Designing an antibody Fv against an RNA-binding protein from Bacilli

Target, an RNA-binding protein from Bacilli: MKTHYLKIAPIFYRDVVSGKKKFEIRVNDRNFLEGDHLILHEYENGEYTGNEVEVLVTYIPDFPLPDDYVVMGIELYKEESQ

Starting Fv, numbered sequentially along each chain: VH: DVQLQESGPSLVKPSQTLSLTCSVTGDSITSGMWSWIRKFPGNRLEYMGYVRDRDSPNYNPSLKSRISITRDTSKNQYYLDLNSVTTEDTATYYCANLKKQYWGQGTLVTVSA VL: DIVLTQSPATLSVTPGNSVSLSCRASQSIDDLLHWYQQKSHESPRLLIKFASALESGIPSRFSGSGSGTDFTLSINSVETEDFGMYFCQQLYDDNYTFGGGTKLEIK

The two are predicted to dock like this:
């Protein structure tokens, strides 16, 4: 189980934090696995905003995608949204 | 007002187990990544590993055969055990939460006969 | 393992002059690199996040640049409180390895 730092655009950041966005689509450049943690840092116009959210990778479909993309089911790890 | 404090012996004999405690006040260790880092004589830093709530710990591969990082949430403490130490394990040991940038002040452990 | 090579090992500078410290990664790590300062008898202090983002409370004379394998910490007009050790740390793999350090000392 590993922890990965990833950038995320503000609109998608808000949707992850609210629980609306329950997945991530990324180039699999890290060999993502179920059980991994993602630390999503909000990034806008070449700068980090300082906001971040941590999610748990819950599901990776066994379905081939072009160009080494992977779909990851995610859930919020921190309980700040409670 | 979060405080991390390392405690344990300052002298350990070769072949023994080095055991340290990190006591955390002002925040709960039930979540997050809680790490051990050491600084050798000569000022080289080595990341040793971290523990999370219920997940298995993650260790530096060079230490994997000798290291154990555990926690006791009822005491709000987490621990380092390093087995079969040699004089090369002499270092200042820090407990830390790198995401939040909490650091202990460090404790020097000398491994000597 | 990701190896971070810092150079020079020691850098002597007269206060008021500017310096640059190098950190080179053994593989691409994107911008996933932090810079720390450590003074004698203190714990490390985070200066720069993600290669270039200045940590809150750090003076603006510190700046960072780079991506991939080649990273630089710059100190514009070094002050006497800046002397000490400087370390880079990679965040690409969660074995969060450090560089060997650069000692900044008074010339």
């Amino acid at each position: 189980m590993k922890t990965h730092y990833l950038k995320i655009a503000p609109i998608f950041y808000r949707d992850v934090v609210s629980g609306k966005k329950k997945f991530e689509i990324r180039v699999n450049d890290r060999n993502f696995l179920e059980g991994d943690h993602l630390i999503l840092h909000e990034y806008e116009n070449g700068e980090y905003t300082g906001n971040e959210v941590e999610v748990l990778v819950t599901y990776i479909p066994d379905f081939p995608l072009p160009d080494d993309y992977v779909v990851m089911g995610i859930e919020l790890y921190k309980e700040e949204s409670q | 007002d979060v405080q991390l404090q390392e405690s344990g012996p300052s002298l350990v004999k070769p072949s023994q187990t080095l055991s340290l405690t990190c006591s955390v006040t002002g925040d709960s260790i039930t979540s997050g990544m809680w790490s051990w880092i050491r600084k050798f004589p000569g000022n080289r830093l080595e990341y040793m590993g971290y523990v999370r709530d219920r997940d298995s710990p993650n260790y530096n591969p060079s230490l994997k055969s000798r290291i154990s990082i555990t926690r006791d949430t009822s005491k709000n403490q987490y621990y380092l055990d390093l087995n079969s130490v040699t004089t090369e394990d002499t270092a200042t040991y820090y407990c830390a939460n790198l995401k939040k940038q909490y650091w202990g002040q460090g404790t020097l452990v000398t491994v000597s006969a | 393992d990701i190896v971070l090579t810092q150079s020079p090992a020691t850098l002597s500078v007269t206060p008021g002059n500017s310096v640059s410290l190098s950190c080179r990664a053994s593989q691409s790590i994107d911008d996933l690199l932090h810079w720390y300062q450590q003074k004698s008898h203190e714990s490390p202090r985070l200066l720069i996040k993600f290669a270039s983002a200045l940590e809150s409370g750090i003076p603006s004379r510190f700046s960072g640049s780079g991506s991939g394998t080649d990273f630089t910490l710059s100190i514009n007009s070094v002050e006497t409180e800046d002397f000490g050790m400087y370390f880079c740390q990679q965040l690409y793999d969660d074995n969060y390895t450090f560089g060997g350090g650069t000692k900044l000392e008074i010339k």

Every structure and binding effect described here is a computational prediction, not a measurement.

Round 1. The starting Fv, our first parent sequence, takes heavy R52->Y + heavy D53->S + light L91->I. R52 hydrogen-bonds to target T3 and H37 and salt-bridges E54, D53 hydrogen-bonds to target Y77, and L91 rests against target Y5. Predicted affinity is lower, so the parent stays. I91 still meets Y5, but Y52 offers E54 only a hydrogen bond and S53 merely grazes Y77, so weakened polar pairing is the likely cost.

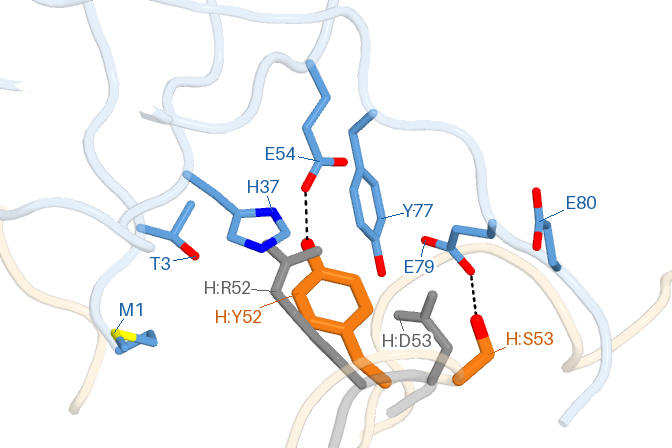
Heavy R52->Y + D53->S near target T3, H37, E54 and Y77, with old side chains gray, new ones orange and target residues blue. The close-ups each come from a single predicted structure, whose polar contacts are dashed; only those that persist from model to model count as bonds in the text.

Round 2. Heavy R52->G alone removes the arginine linking target T3, H37 and E54. It scores below the parent sequence and is dropped. Glycine holds none of them, and light-chain bonds to target K2 and D29 go too, suggesting that the arginine steadies the wider interface.

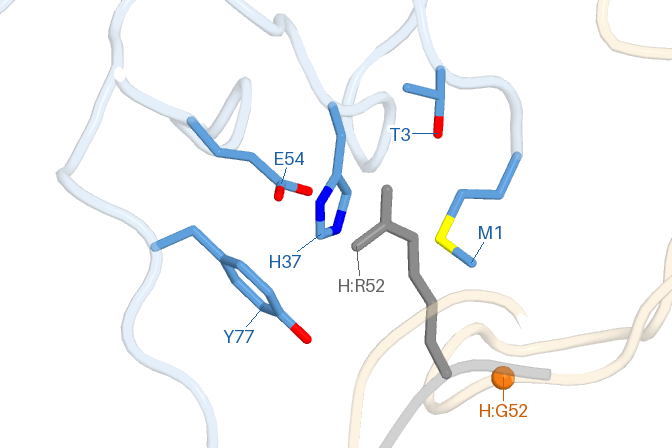
Heavy R52->G beside target T3, H37 and E54.

Round 3. Heavy Y50->H replaces a hydrogen-bond partner of target T3. The swap is predicted to diminish binding and is not kept. Histidine, probably too short, makes no lasting contact, while heavy M33 comes off T3 and light Y96 off target Y5.

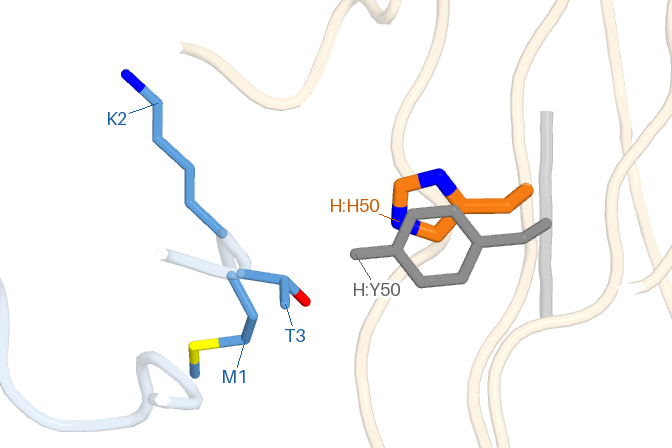
Heavy Y50->H with target M1, K2 and T3.

Round 4. Light D93->Y changes an aspartate salt-bridged to target K2. By the model, this variant is less likely to bind, and the parent stands. Tyrosine finds no partner, and light D30 loses its bridge to target R30. The lysine seems to want an opposing charge.

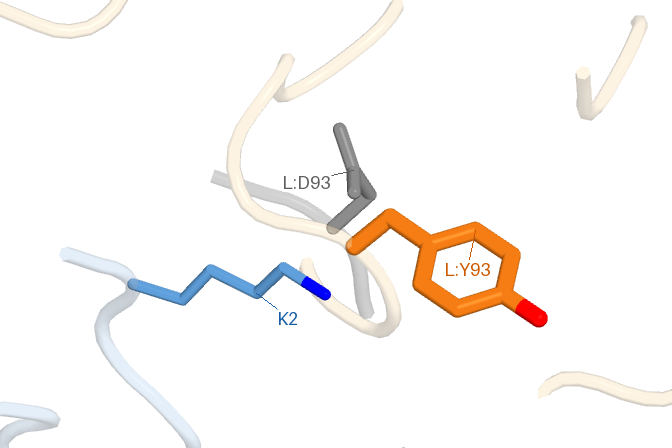
Light D93->Y near target K2.

Round 5. Heavy S31->L + heavy K100->S alters two residues with no regular hold on the target. Predicted affinity is higher, and this becomes the parent sequence. L31 lies against target Y77, K78 and E79, while S100 stays unengaged. Burying leucine against the ring and the side-chain stems is a plausible gain, though neither swap is tested alone.

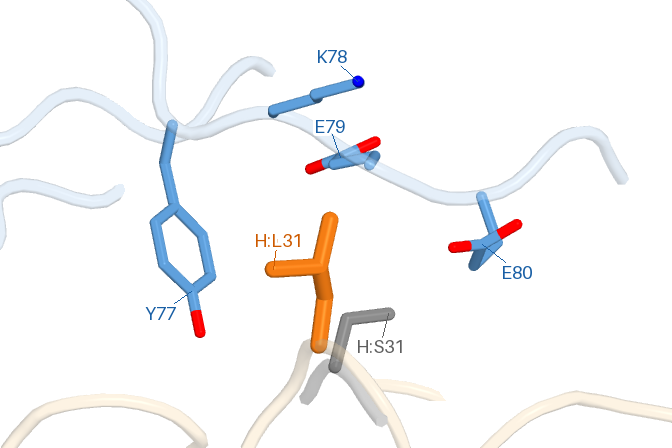
Heavy S31->L alongside target Y77, K78 and E79.

Round 6. Heavy M33->E replaces a methionine leaning on target T3. The result is superior by the score and carries forward. Glutamate keeps that contact and adds a hydrogen bond, presumably because it has similar reach and a tip better suited to threonine's polar groups.

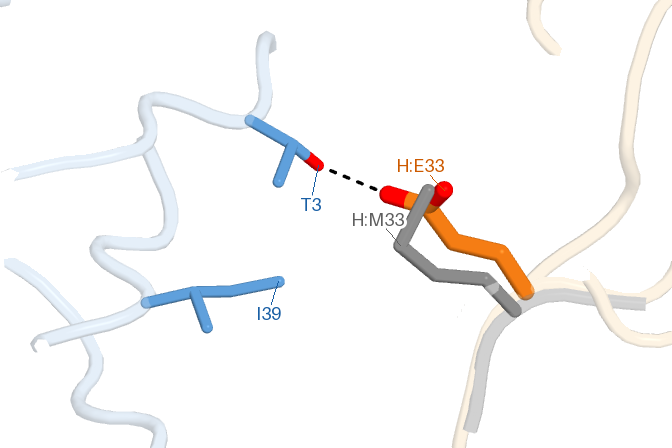
Heavy M33->E with target T3 and I39.

Round 7. Next comes heavy L31->S + heavy D55->G + heavy K99->D. L31 covers target Y77 to E79, D55 touches target M1, and K99 salt-bridges target E52 and E54. Predicted affinity is much lower, and all three are discarded. S31 retains only E79, G55 just brushes M1, and D99 puts a negative charge beside E52. Trading two salt bridges for repulsion probably matters, but the other losses could too.

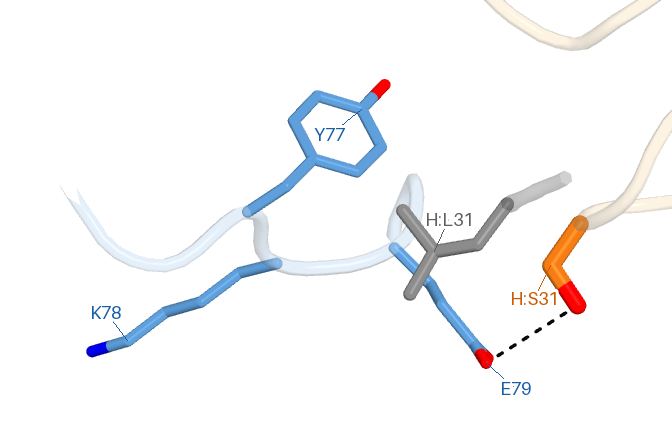
Heavy L31->S facing target Y77, K78 and E79.

Round 8. The swaps are heavy D55->E + heavy K99->R + light Y92->R. D55 meets target M1, K99 pairs with target E52 and E54, and Y92 lies along target R30 while bonding to the D29 backbone. Together they are predicted to boost binding, giving a new parent sequence. E55 hydrogen-bonds to target H37, and R99 keeps both bridges while reaching target I39. R92 preserves the tyrosine's contacts but brings like charge near R30, whose bridge to light D30 is lost. The longer heavy-chain residues may outweigh that, though credit cannot be divided.

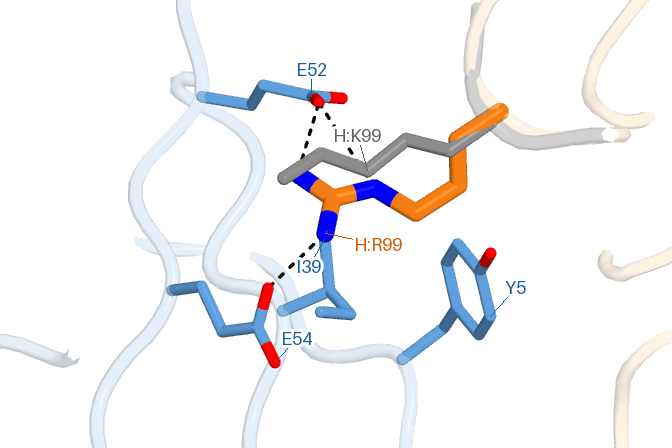
Heavy K99->R among target Y5, I39, E52 and E54.

Round 9. Heavy P57->T changes a proline that sits clear of the target. It scores above the parent sequence and replaces it. Threonine makes no contact either, but heavy R52 and the heavy G32 backbone now hydrogen-bond to target Y77, and heavy R99 reaches target Y5. The effect looks indirect, perhaps because the loop settles differently without proline.

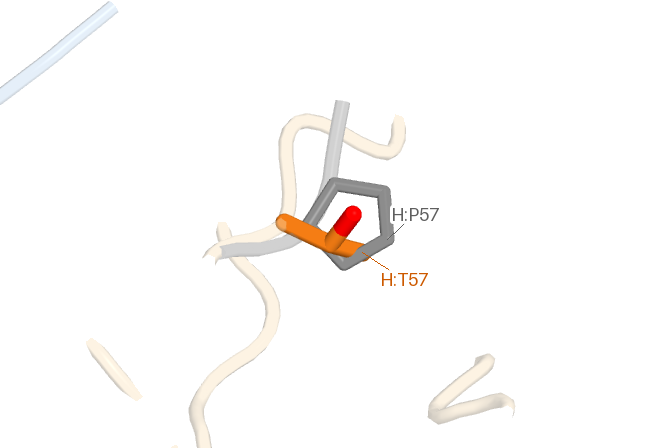
Heavy P57->T, with no target residue close enough to draw.

Round 10. Here we have heavy R52->Y + heavy R99->F + light L32->H. R52 bonds to target T3, H37, Y77 and E54, R99 bridges target E52 and E54, and L32 sits against target Y5. This variant is far less likely to bind, by the model, and is set aside. It cannot be placed reliably, so its contacts are unknown, but removing both charged partners of E54 is a reasonable suspect.

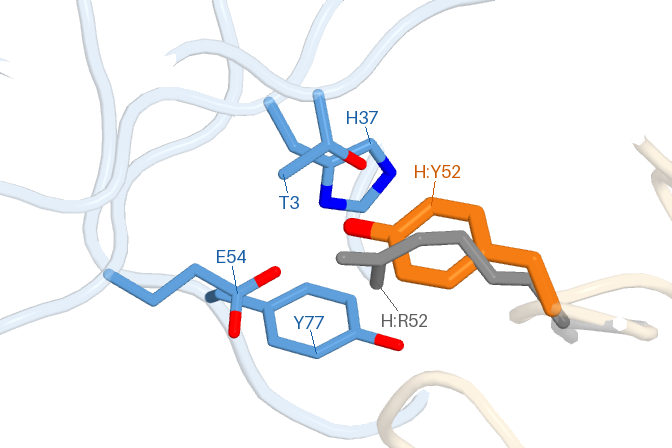
Heavy R52->Y laid onto the parent's pose, near target T3, H37, E54 and Y77.

Round 11. Heavy R99->Y singles out the arginine that touches target Y5 and I39 and bridges E52 and E54. The variant scores far below the parent sequence, which stays. Tyrosine still meets I39 and hydrogen-bonds to E52, but both salt bridges are gone. Bulk and a hydroxyl apparently cannot replace positive charge between two carboxylates.

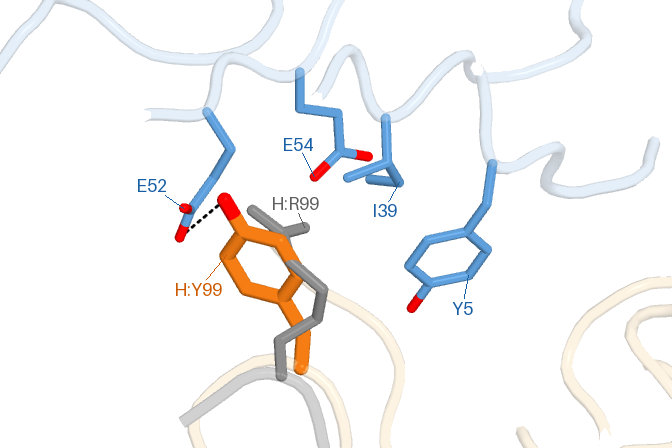
Heavy R99->Y with target Y5, I39, E52 and E54.

Round 12. In heavy R54->L + light D94->Y + light Y96->I, the old R54 skims target M1, H37 and L56, D94 bonds to target K2 and the T3 backbone, and Y96 abuts target Y5. The set is predicted to diminish binding sharply and is rejected. Y94 touches K2 without either polar bond, and L54 and I96 fall out of contact. Both light-chain losses could contribute.

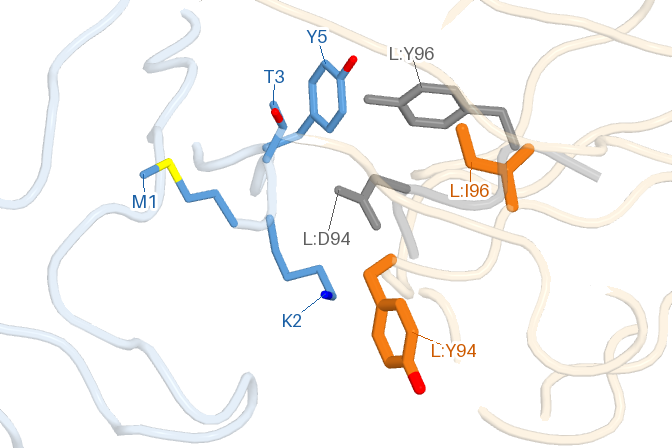
Light D94->Y + Y96->I near target K2, T3 and Y5.

Round 13. Heavy L31->E + heavy E33->S replaces the leucine against target Y77 to E79 and the glutamate bonded to target T3. By the score it is greatly inferior, so the parent remains. E31 leaves Y77 and K78 and faces the like charge of E79, while S33 no longer reaches T3. Repulsion and lost reach probably combine.

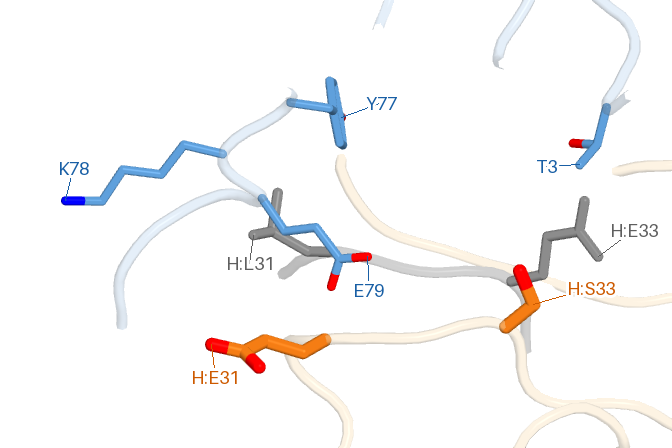
Heavy L31->E + E33->S with target T3, Y77, K78 and E79.

Round 14. Heavy R54->D + light R92->Y changes one arginine at the interface's fringe and another contacting target D29 and R30. Predicted affinity is far lower, and neither swap is retained. Y92 keeps those contacts, and light D30 regains its bridge to R30, while D54 only grazes target M1. Heavy R52 loses target Y77 and heavy L31 loses target K78, but the contacts hardly explain so large a drop.

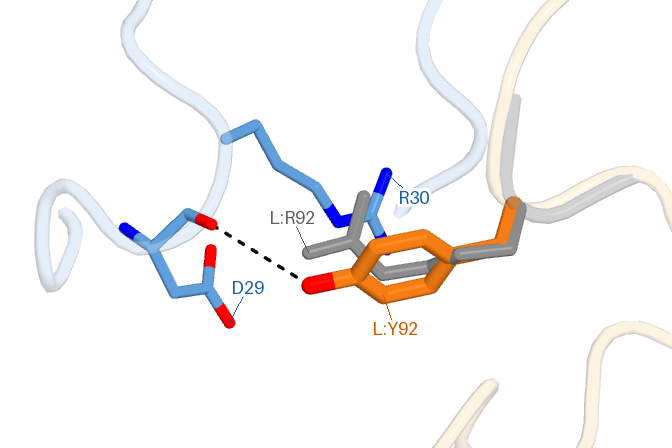
Light R92->Y beside target D29 and R30.

Round 15. Heavy Y50->I + heavy R54->K alters two residues now only glancing off the target, Y50 at M1 to T3 and R54 at M1, H37 and L56. The pair scores well below the parent sequence and is dropped. Neither replacement engages, and the hydrogen bonds from heavy T30, G32 and R52 to target E79 and Y77 disappear. The original residues may support the loops making those bonds.

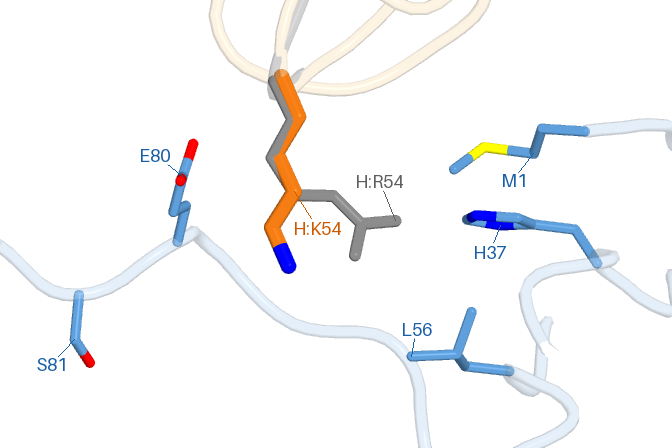
Heavy R54->K near target M1, H37 and L56.

Round 16. Light D30->S + light L91->A + light Y96->K removes an acid close to target D29 and two side chains enclosing target Y5. The model finds this variant much less likely to bind, leaving the parent in place. S30 relieves the like-charge pairing, but A91 and K96 scarcely reach Y5, and the pose shifts, pulling heavy L31 off target Y77 and K78. Losing the nonpolar surroundings of Y5 is the likeliest cause.

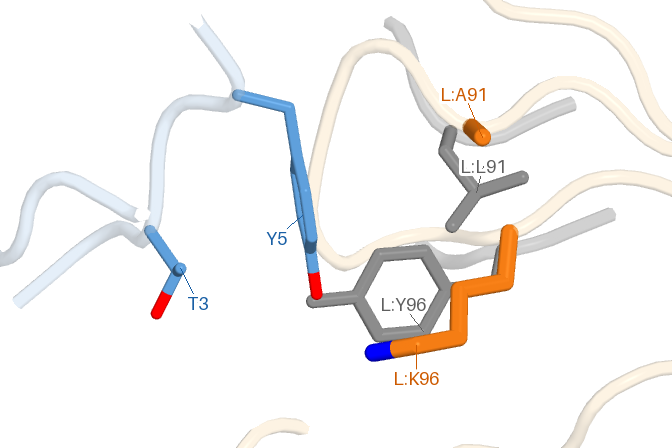
Light L91->A + Y96->K with target T3 and Y5.

The best design is the parent sequence from round 9, which scores far above the start and has a confidently predicted interface. It carries heavy S31->L + M33->E + D55->E + P57->T + K99->R + K100->S, with light Y92->R.

Final sequence: VH: DVQLQESGPSLVKPSQTLSLTCSVTGDSITLGEWSWIRKFPGNRLEYMGYVRDRESTNYNPSLKSRISITRDTSKNQYYLDLNSVTTEDTATYYCANLRSQYWGQGTLVTVSA VL: DIVLTQSPATLSVTPGNSVSLSCRASQSIDDLLHWYQQKSHESPRLLIKFASALESGIPSRFSGSGSGTDFTLSINSVETEDFGMYFCQQLRDDNYTFGGGTKLEIK

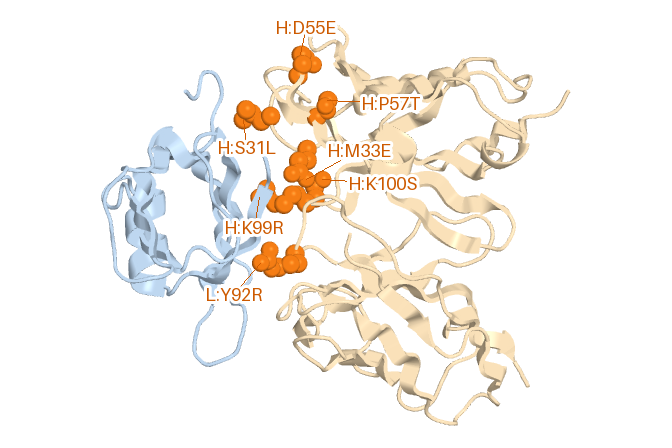
The final complex, with the target pale blue, the binder pale orange and side chains differing from the start as orange spheres.

For this target, the predictions favor long, positive side chains at heavy 52 and 99, facing target E54 and E52, and acids at light 93 and 94, facing target K2. Target T3 suits glutamate at heavy 33, and the Y77 to E79 stretch appears to suit leucine at heavy 31, with heavy D53 bonding to Y77. Target Y5 is enclosed by the bulky light L32, F50, L91 and Y96, while light D31 holds target K7 and Y48, although F50 and D31 are never varied. Away from direct contact, threonine is favored over proline at heavy 57.

The predictions argue against acids at heavy 31 or 99, aromatics in place of salt-bridging residues, and trimming the side chains around Y5. They also favor keeping heavy Y50 and R54 despite their slight contacts, though R54 only ever changes alongside other swaps.